The binder, an antibody Fv, covered a mostly helical surface of its target, a plasmid stabilization system protein, together with the target's N-terminal strand and nearby loops. All structures and outcomes described here were predicted computationally, and none was tested by experiment.

Target sequence: MARIRWTNEAEKWLRDIHDYIAQDNPIAAQRVISAIYEKAQILKDFPEIGYKHRTEPEGEIRILLYGHYRIAYLIRDKDLIDILGIFHGVMEIDRYLR

Starting design: VH: QVQLLESGGKLVKPGGSLRLSCAASGFTDSDSSMIWIRQAPGKGLEWISYIMGSLGLGIYADSLMGRFTISRDNAKNSLYLQMNSLRTEDTAVYYCAREEDEYDSSNGWFYTIYHWGQGTLVTVSS VL: DIVMTQSPLSLPVTPGEPASISCRSSQSLTLSERSKLLEWYLQKPGQSPQLLIYLASNRASGVPDRFSGSGSGTDFTLKISRVEAEDAGVYYCMQDKGIFRTFGGGTKVEIK

This is the structural model for those sequences.
């Protein structure tokens, strides 16, 4: 299985999503975060299941879809995956990927 | 060499508050997620709270949300559990645990809870 | 949210005899044939839990080969081929699929 590493930026995205939902419904906020985490687990066995977004010197950036969310991740090595960010479906991903 | 040491468990009256601490040592960084698990006397293990990574997003069991707050101090490598409005059913041994990244040549990378603290007893009684 | 159900709740065993413990989850824990997100823990009397089995079937370091785990999907089994006195304690399964991990209710193995 590949190693899934949640970058500090991806953790900030999770917190922002959580806090936005939790203003109205804290239990729903936790369920959304849990669902995103569970979806990302599939990358352990299927690192190339997301669609290719672009190639960088550090590796390949791919997008895994989950409902209205896009999970951006970087395949550094066959066994190493960085979660880069979690974007809502209407956002311009490239503005937030460096 | 990873060591986890809980402290702060004591006797508290119902409605009271208590803060538990967990000191972590023998580790390489502060990015690992950490966990509080409790066990009432004669009962099973109950996962109660998780703090994700270094940025401190806390996740709680539904029944404990609003009463318990998990936090961490990365500079001290310490995990905390603030418990408010304590009830007799909160009487338990409280364990601190840390997620470990492990590698196995047959399976590759995986996460597991390899290290547990010894636990600290919280008693909520009149 | 993933409910873990263990059986039996109590298992008295004569030393040298086999033991079998069942764990069922409310959702599939199988990502693939190689990735089954279930762990087994043993809590000996007066001690903290210790990891026995990871990824459903792999023994943790230092765990004797009399312990074996199997299963997939929602049904998992821990077997002890020949129970020894030091195997007494409470066995827990735990799912590692969700961020909010959950334990089974435990199986108390008692040596007769």
């Amino acid at each position: 299985m590949a190693r899934i590493r949640w970058t500090n930026e991806a953790e900030k995205w999770l917190r922002d999503i959580h806090d936005y939902i939790a203003q109205d419904n804290p239990i729903a906020a936790q369920r959304v975060i849990s669902a995103i985490y569970e979806k990302a687990q599939i990358l352990k066995d299927f690192p190339e299941i997301g669609y290719k977004h672009r190639t960088e010197p550090e590796g390949e950036i791919r997008i895994l879809l989950y409902g209205h969310y896009r999970i951006a991740y970087l395949i550094r090595d066959k066994d190493l995956i960085d979660i880069l960010g979690i974007f809502h479906g209407v956002m311009e991903i490239d503005r937030y990927l460096r | 060499q990873v060591q986890l040491l809980e402290s702060g468990g004591k006797l508290v009256k119902p409605g009271g508050s208590l803060r538990l601490s967990c000191a972590a040592s023998g580790f390489t960084d502060s990015d690992s997620s950490m966990i509080w698990i409790r066990q009432a006397p004669g009962k099973g293990l109950e996962w109660i709270s998780y703090i994700m990574g270094s940025l401190g997003l806390g996740i709680y069991a539904d029944s404990l949300m609003g009463r318990f707050t998990i936090s961490r101090d990365n500079a001290k490598n310490s995990l905390y559990l603030q418990m408010n409005s304590l009830r007799t059913e909160d009487t338990a041994v409280y364990y601190c645990a840390r997620e470990e990244d492990e590698y196995d040549s047959s399976n590759g990378w995986f996460y597991t809870i390899y290290h547990w603290g010894q636990g600290t007893l919280v008693t909520v009684s009149s | 949210d993933i409910v873990m159900t263990q059986s039996p709740l109590s298992l008295p065993v004569t030393p040298g005899e086999p033991a079998s413990i069942s764990c069922r989850s409310s959702q599939s824990l199988t990502l693939s044939e190689r990735s089954k997100l279930l762990e087994w823990y043993l809590q000996k009397p007066g001690q903290s839990p210790q990891l026995l089995i990871y990824l459903a079937s792999n023994r943790a370091s230092g765990v004797p080969d009399r312990f074996s785990g199997s299963g997939s999907g929602t049904d998992f089994t821990l077997k002890i081929s020949r129970v020894e006195a030091e195997d007494a304690g409470v066995y827990y399964c735990m799912q590692d699929k969700g961020i909010f991990r959950t334990f089974g209710g435990g199986t108390k193995v008692e040596i007769k």

Numbering is sequential along each chain and follows no antibody scheme. Binder residues are labelled VH or VL, and unlabelled residues belong to the target.

In the starting model, CDR-H2 lay along the helix bearing Glu11, Leu14 and Arg15, while CDR-H3 met the N-terminus. CDR-L3 and CDR-L1 followed the stretch from Ser34 to Phe46, and the VH framework reached Pro26, Ile27 and Gln30. Each variant was built on and compared with the baseline, meaning the best design up to that point.

## Variant 1: VL Leu55→Met

VL Leu55 in CDR-L2, which rested against Met1, was mutated to methionine. The variant ranked about level with the starting design, which remained the baseline. The methionine kept the same contact and VL Leu37 also reached Met1, suggesting that either hydrophobic side chain suited this spot.

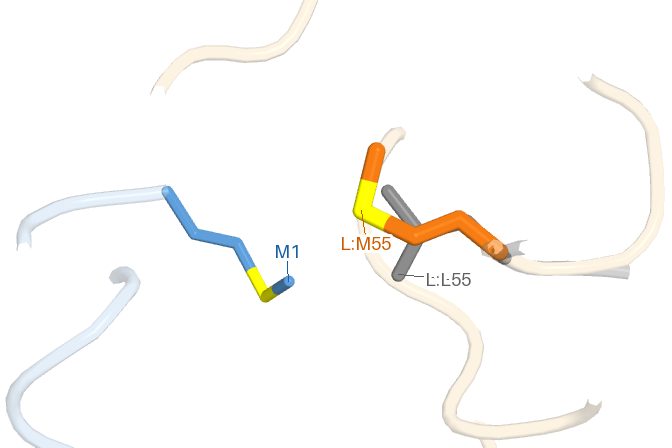
VL Leu55→Met beside Met1, with the old side chain in gray, the new one in orange and the target in blue. Only one of the repeated predictions is pictured each time, with dashes for its possible hydrogen bonds; the description keeps to bonds found in a majority of the models.

## Variant 2: VH Met52→Phe and VH Tyr111→Ile

VH Met52 in CDR-H2 had contacted Trp6 and Leu14, while VH Tyr111 in CDR-H3 hydrogen-bonded to the Ile4 backbone and leaned on Lys44. The double mutant was a far better predicted binder and became the baseline.

The phenylalanine kept both contacts and added Glu11 and Tyr37, whereas the isoleucine only grazed Lys44. VL Asp1 also gained a salt bridge to Arg31. The ring may have filled the space between the helices more fully, but neither mutation was tested alone.

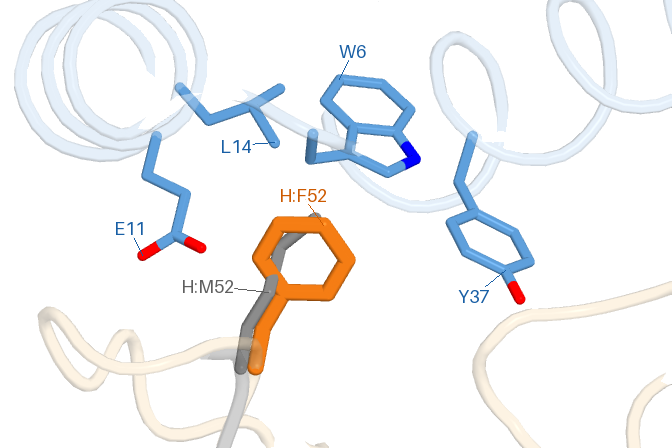
VH Met52→Phe among Trp6, Glu11, Leu14 and Tyr37.

## Variant 3: VH Leu55→Gly

VH Leu55 in CDR-H2 lay against Asn8, Glu11 and Lys12, and its backbone hydrogen-bonded to Glu11 and Arg15. With glycine there, the design ranked better, and the mutation was carried forward.

Only a slight contact with Glu11 remained. The hydrogen bond from VH Ser54 to Asn8 and the VL Asp1 salt bridge were also lost, so contacts did not explain the gain. Glycine may have let the loop turn with less strain.

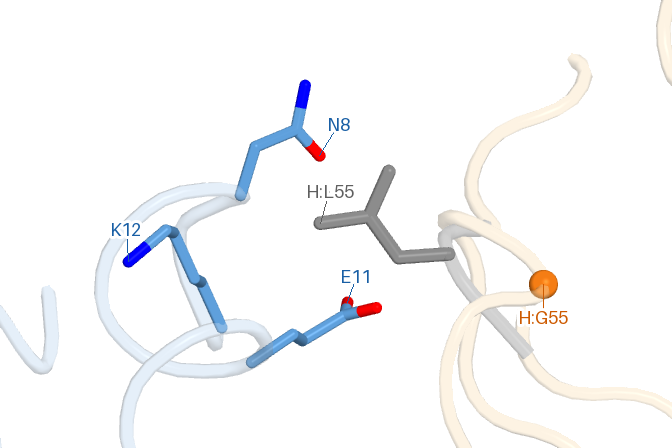
VH Leu55→Gly near Asn8, Glu11 and Lys12.

## Variant 4: VH Glu102→Leu

VH Glu102 in CDR-H3 had no consistent contact with the target. Mutating it to leucine left the ranking essentially unchanged, and the baseline stood. The leucine found no lasting partner either, which probably explains why removing the charge mattered little.

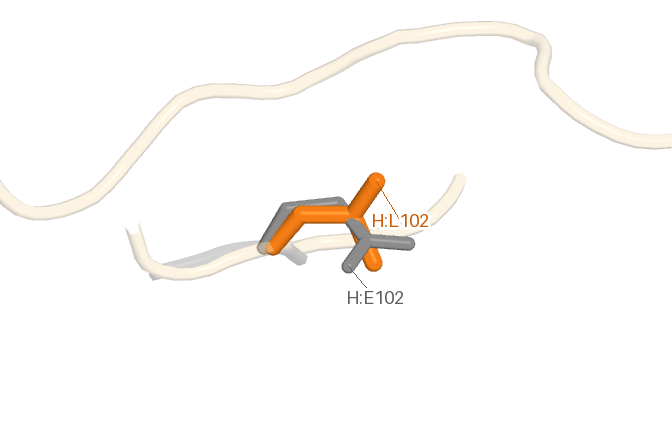
VH Glu102→Leu, with no target residue near enough to be drawn.

## Variant 5: VH Trp109→Pro and VL Leu37→Tyr

VH Trp109 in CDR-H3 shared a main-chain hydrogen bond with Met1 and contacted Arg3 and Asp79, while VL Leu37 in CDR-L1 brushed Gln41. This pair was expected to bind about as well as the baseline and was not kept.

Proline, which has no backbone NH, lost the hydrogen bond but sat against Met1, Ala2 and Arg3. The tyrosine skimmed Gln41 and Lys44. Gains elsewhere, including the VL Asp1 bridge to Arg31, may have offset losses at Met1 and Gln41.

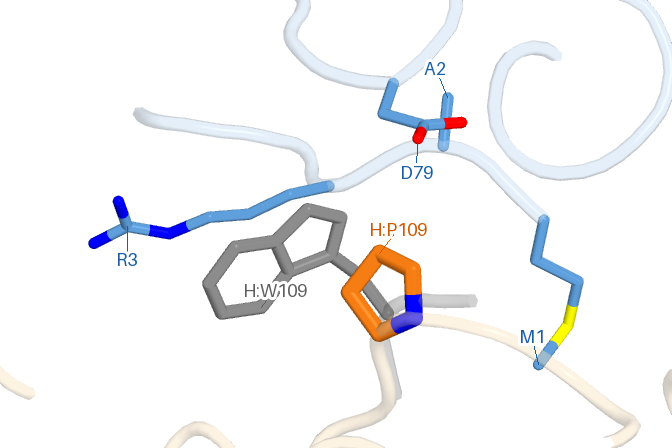
VH Trp109→Pro with Met1, Ala2, Arg3 and Asp79.

## Variant 6: VH Trp109→Tyr

The same tryptophan, adjoining Met1, Arg3 and Asp79, was next mutated alone to tyrosine. The result was a comparable predicted binder, and the baseline was retained. Tyrosine preserved the backbone bond and the packing and added Leu80, so a smaller aromatic ring appeared sufficient.

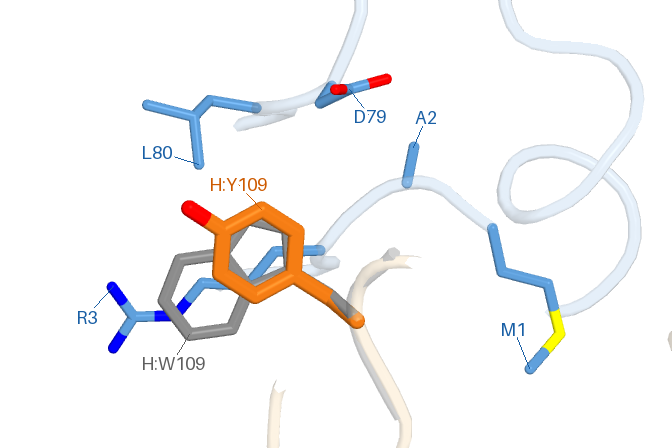
VH Trp109→Tyr with Met1, Ala2, Arg3, Asp79 and Leu80.

## Variant 7: VH Gly55→Lys and VH Gly56→Phe

Of these adjacent CDR-H2 glycines, VH Gly55 lightly touched Glu11 and VH Gly56 made a backbone hydrogen bond to Arg15. Replacing both gave a far poorer predicted binder, which was set aside.

The lysine backbone bonded to Glu11, but the phenylalanine held no stable contact. VH Leu57 also parted from Ile33, and VL Phe100 from Ser34. Two large side chains may have distorted a turn suited to small ones, although their separate effects were unknown.

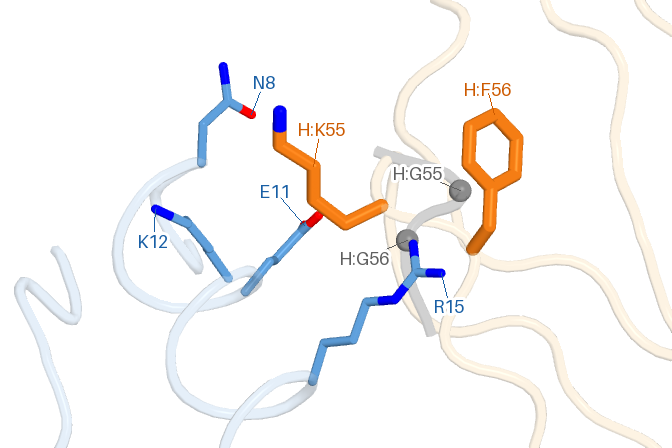
VH Gly55→Lys and VH Gly56→Phe near Asn8, Glu11, Lys12 and Arg15.

## Variant 8: VH Phe52→Met and VH Gly56→Ser

VH Phe52 contacted Trp6, Glu11, Leu14 and Tyr37, and the VH Gly56 backbone bonded to Arg15. With methionine and serine in their places, the design ranked much like the baseline and did not replace it.

Methionine lost Tyr37, and VH Leu57 lost Ile33, while serine kept the Arg15 bond and added contact with Glu11. Either serine compensated for the missing ring, or phenylalanine was not the main source of the gain in variant 2.

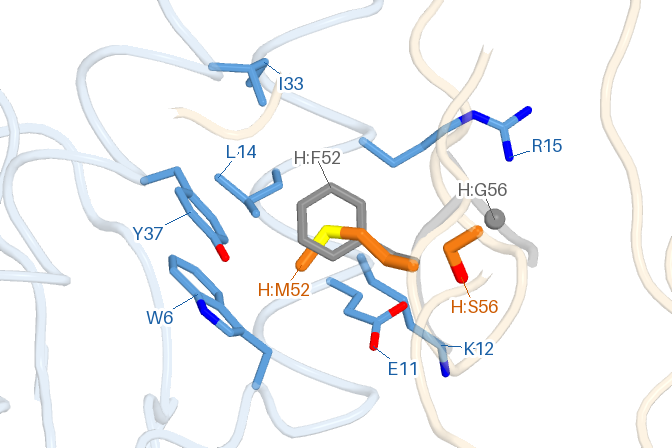
VH Phe52→Met and VH Gly56→Ser with target residues including Trp6, Glu11, Leu14, Arg15 and Tyr37.

## Variant 9: VH Trp109→Leu and VL Arg101→Asp

VH Trp109 engaged Met1, Arg3 and Asp79, whereas VL Arg101 in CDR-L3 only just reached Tyr37. The variant ranked far worse and was dropped. Its placement on the target was too uncertain for contacts to be read. Because VH position 109 had tolerated proline and tyrosine, the charge reversal was a plausible cause, but the leucine could not be excluded.

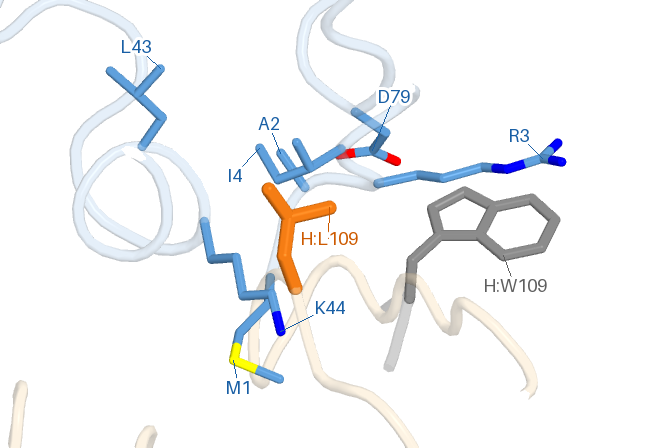
VH Trp109→Leu, overlaid on the baseline's pose, near Met1, Arg3, Lys44 and Asp79.

## Variant 10: VH Glu102→Leu and VL Ser35→Leu

VH Glu102 still lacked a regular partner, while VL Ser35 in CDR-L1 touched Met1 and hydrogen-bonded to Asp45. The combination was expected to be a stronger binder, and both mutations entered the baseline.

VL Leu35 lay against Met1 and Asp45, and VH Leu102 remained unengaged. Among other shifts, VH Glu99 gained a hydrogen bond to Tyr37 and VL Asp1 regained Arg31. Since the VH mutation alone had been neutral, the VL leucine probably drove the gain, perhaps by trading an exposed hydrogen bond for more nonpolar packing.

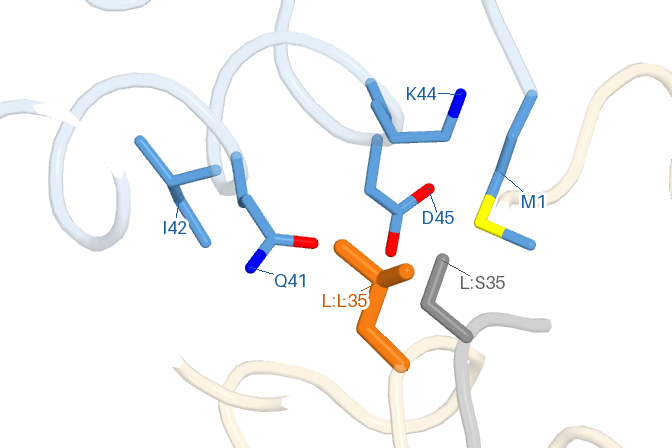
VL Ser35→Leu among Met1, Gln41, Ile42, Lys44 and Asp45.

## Variant 11: VH Leu57→Asn

VH Leu57 in CDR-H2 nestled among Leu14, Arg15, His18 and Ile33. Asparagine made the design a far poorer predicted binder, so leucine stayed. No reliable arrangement of the complex emerged. The two side chains are similar in size, which pointed to the cost of placing a polar amide on a largely hydrophobic patch.

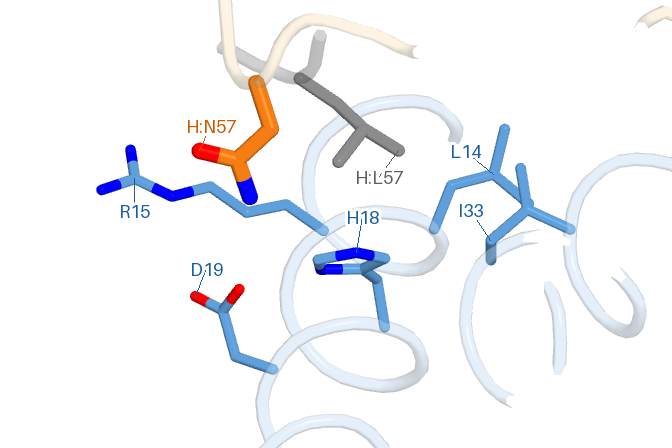
VH Leu57→Asn, overlaid on the baseline's pose, with Leu14, Arg15, His18, Asp19 and Ile33.

## Variant 12: VL Leu37→Gly

VL Leu37 made no persistent target contact in this baseline. Removing its side chain had little effect on rank, and the mutation was not adopted. Glycine likewise had no partner. Other contacts shifted both ways, with VL Leu31 gaining Ile42 and VL Arg101 losing its bond to Tyr37, but the side chain itself seemed dispensable.

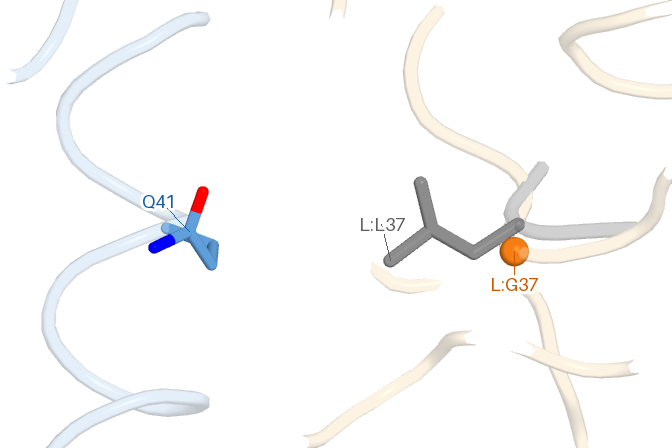
VL Leu37→Gly near Gln41.

## Variant 13: VL Arg34→Lys and VL Ile99→His

VL Arg34 in CDR-L1 contacted Met1 and formed a salt bridge with Asp45. VL Ile99 in CDR-L3 sat against Ile33, Ser34 and Tyr37, with a backbone hydrogen bond to Ser34. The double mutant was expected to be a far weaker binder and was discarded.

The Fv could not be placed with confidence. Lysine preserves the positive charge, whereas histidine puts a polar ring where an aliphatic group had packed, so the latter seemed the likelier cause, though neither was isolated.

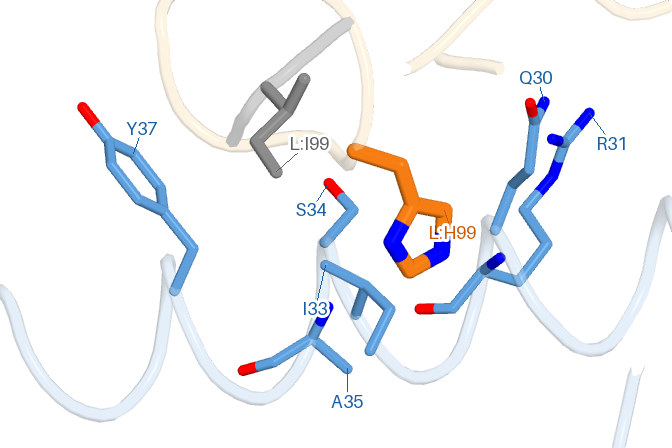
VL Ile99→His, overlaid on the baseline's pose, with target residues including Ile33, Ser34 and Tyr37.

## Variant 14: VH Ser54→Thr and VH Phe110→Tyr

VH Ser54 in CDR-H2 hydrogen-bonded to Glu11 through both backbone and side chain, and VH Phe110 in CDR-H3 grazed Lys44. The ranking hardly moved, leaving the baseline in place. Threonine kept both bonds and added packing against Asn8 and Glu11, while tyrosine stayed marginal at Lys44. Both conservative mutations apparently preserved the relevant chemistry.

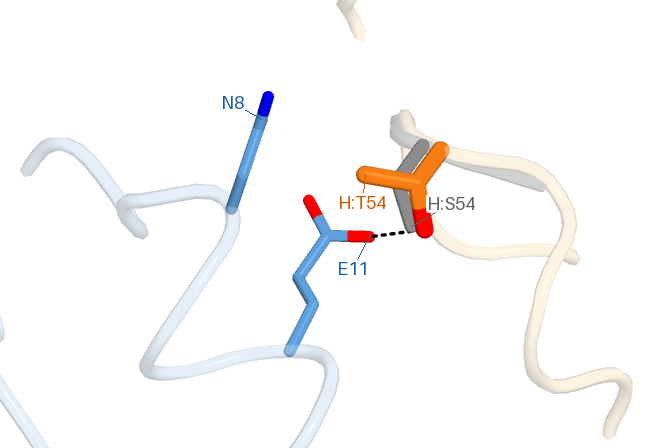
VH Ser54→Thr beside Asn8 and Glu11.

## Variant 15: VH Glu99→Ala

VH Glu99 in CDR-H3 hydrogen-bonded to Tyr37. Shortening it to alanine gave a similar predicted binder, and the baseline was unchanged. Tyr37 lost its bonds to both this residue and VL Arg101 but gained contact with VH Phe52. Those hydrogen bonds may have contributed little, or the new packing may have replaced them.

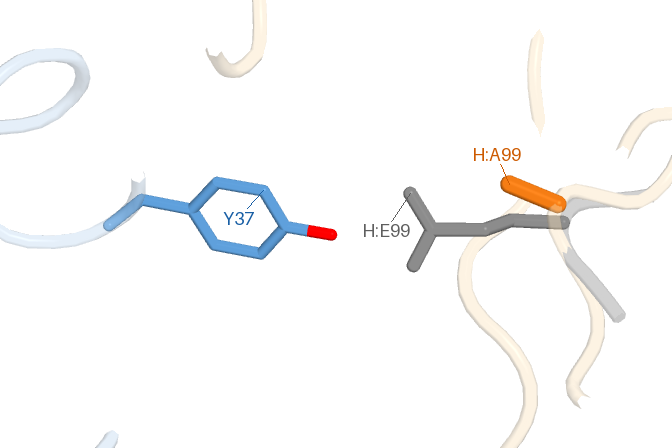
VH Glu99→Ala beside Tyr37.

## Variant 16: VL Leu31→Pro and VL Arg101→Ser

VL Leu31 in CDR-L1 made glancing contacts with Glu38, Gln41 and Ile42, and VL Arg101 hydrogen-bonded to Tyr37. This variant ranked far worse and was not retained.

The prediction gave no dependable binding geometry. Proline may have bent CDR-L1, or the arginine may have had a structural role, as variant 9 would also allow. Loss of the Tyr37 bond alone seemed insufficient, since variants 12 and 15 had lost it without penalty.

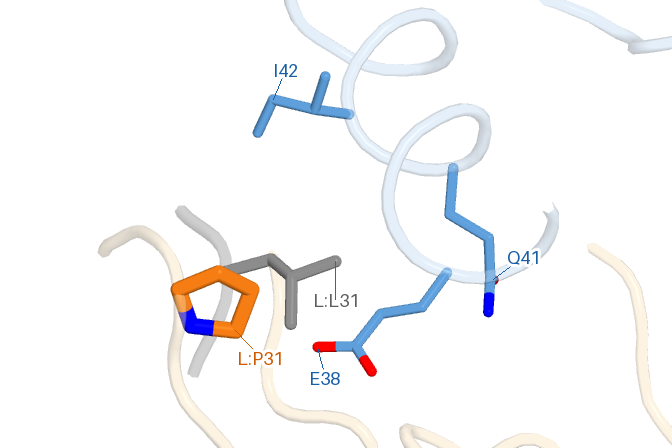
VL Leu31→Pro, overlaid on the baseline's pose, near Glu38, Gln41 and Ile42.

## Variant 17: VH Gly53→Met and VL Gly98→Met

The backbone of VH Gly53 in CDR-H2 bonded to Glu11, and VL Gly98 in CDR-L3 skirted Ser34, Tyr37 and Glu38. Predicted binding stayed about the same, and the glycines were kept. VH Met53 preserved the bond and reached Trp6, while VL Met98 only brushed Ser34 and Glu38. Both sites appeared to have room for a flexible side chain.

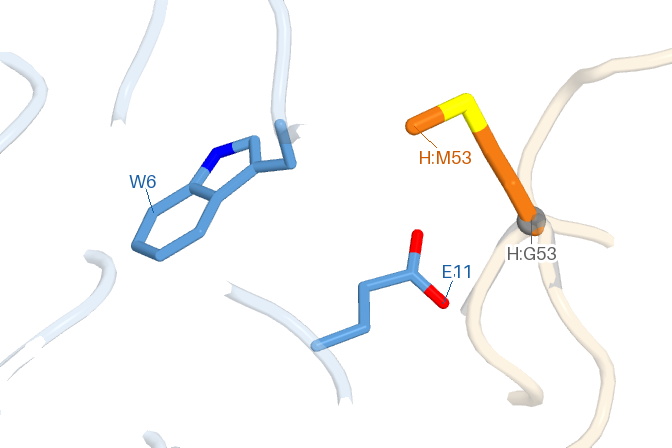
VH Gly53→Met with Trp6 and Glu11.

## Variant 18: VL Lys97→Phe

VL Lys97 in CDR-L3 lay against Glu38 and formed a salt bridge with it. Phenylalanine produced a far poorer predicted binder, and lysine was retained. The ring scarcely reached Glu38, and more distant contacts disappeared, including a salt bridge from VH Asp29 to Arg3 and the packing of VH Ile59 against Ile33. The charge pair at Glu38 had probably helped to seat the whole Fv.

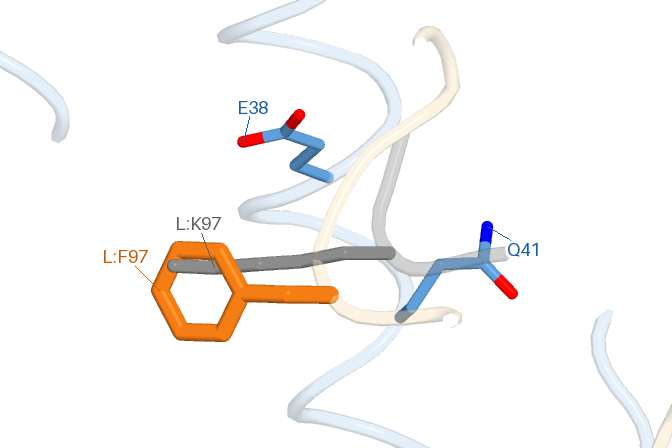
VL Lys97→Phe near Glu38 and Gln41.

## The resulting design and its interface

Variant 10 was the best design overall, ranking far better than the start with a confidently predicted interface. It carried VH Met52→Phe, VH Leu55→Gly, VH Glu102→Leu, VH Tyr111→Ile and VL Ser35→Leu.

Final design: VH: QVQLLESGGKLVKPGGSLRLSCAASGFTDSDSSMIWIRQAPGKGLEWISYIFGSGGLGIYADSLMGRFTISRDNAKNSLYLQMNSLRTEDTAVYYCAREEDLYDSSNGWFITIYHWGQGTLVTVSS VL: DIVMTQSPLSLPVTPGEPASISCRSSQSLTLSERLKLLEWYLQKPGQSPQLLIYLASNRASGVPDRFSGSGSGTDFTLKISRVEAEDAGVYYCMQDKGIFRTFGGGTKVEIK

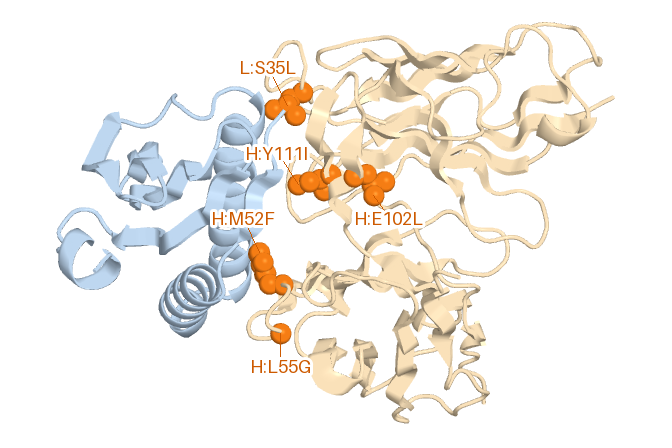
The final complex, with the target in pale blue, the binder in pale orange and side chains that differ from the start as orange spheres.

The predictions favored a hydrophobic center flanked by charge pairs. VH Phe52, VH Leu57, VH Ile59 and VL Ile99 covered the patch formed by Leu14, Ile33 and Tyr37, with the clearest need for a nonpolar side chain at VH position 57. Around them, basic VL Lys97 and VL Arg34 met Glu38 and Asp45, and binder aspartates met Arg3, Arg31 and Lys44. Of these charged residues, only VL Lys97 was tested alone.

The predictions also favored glycine at VH position 55, a small residue at VH position 56 and, probably, leucine at VL position 35 beside Met1. Either tryptophan or tyrosine at VH position 109 supported the backbone bond to Met1, and VH positions 99 and 102 and VL position 37 were permissive.

The changes most clearly disfavored were a polar amide at VH position 57 and an aromatic ring in place of VL Lys97. Paired mutations argued less directly against bulky residues at both VH positions 55 and 56, histidine at VL position 99, proline at VL position 31 and replacement of VL Arg101.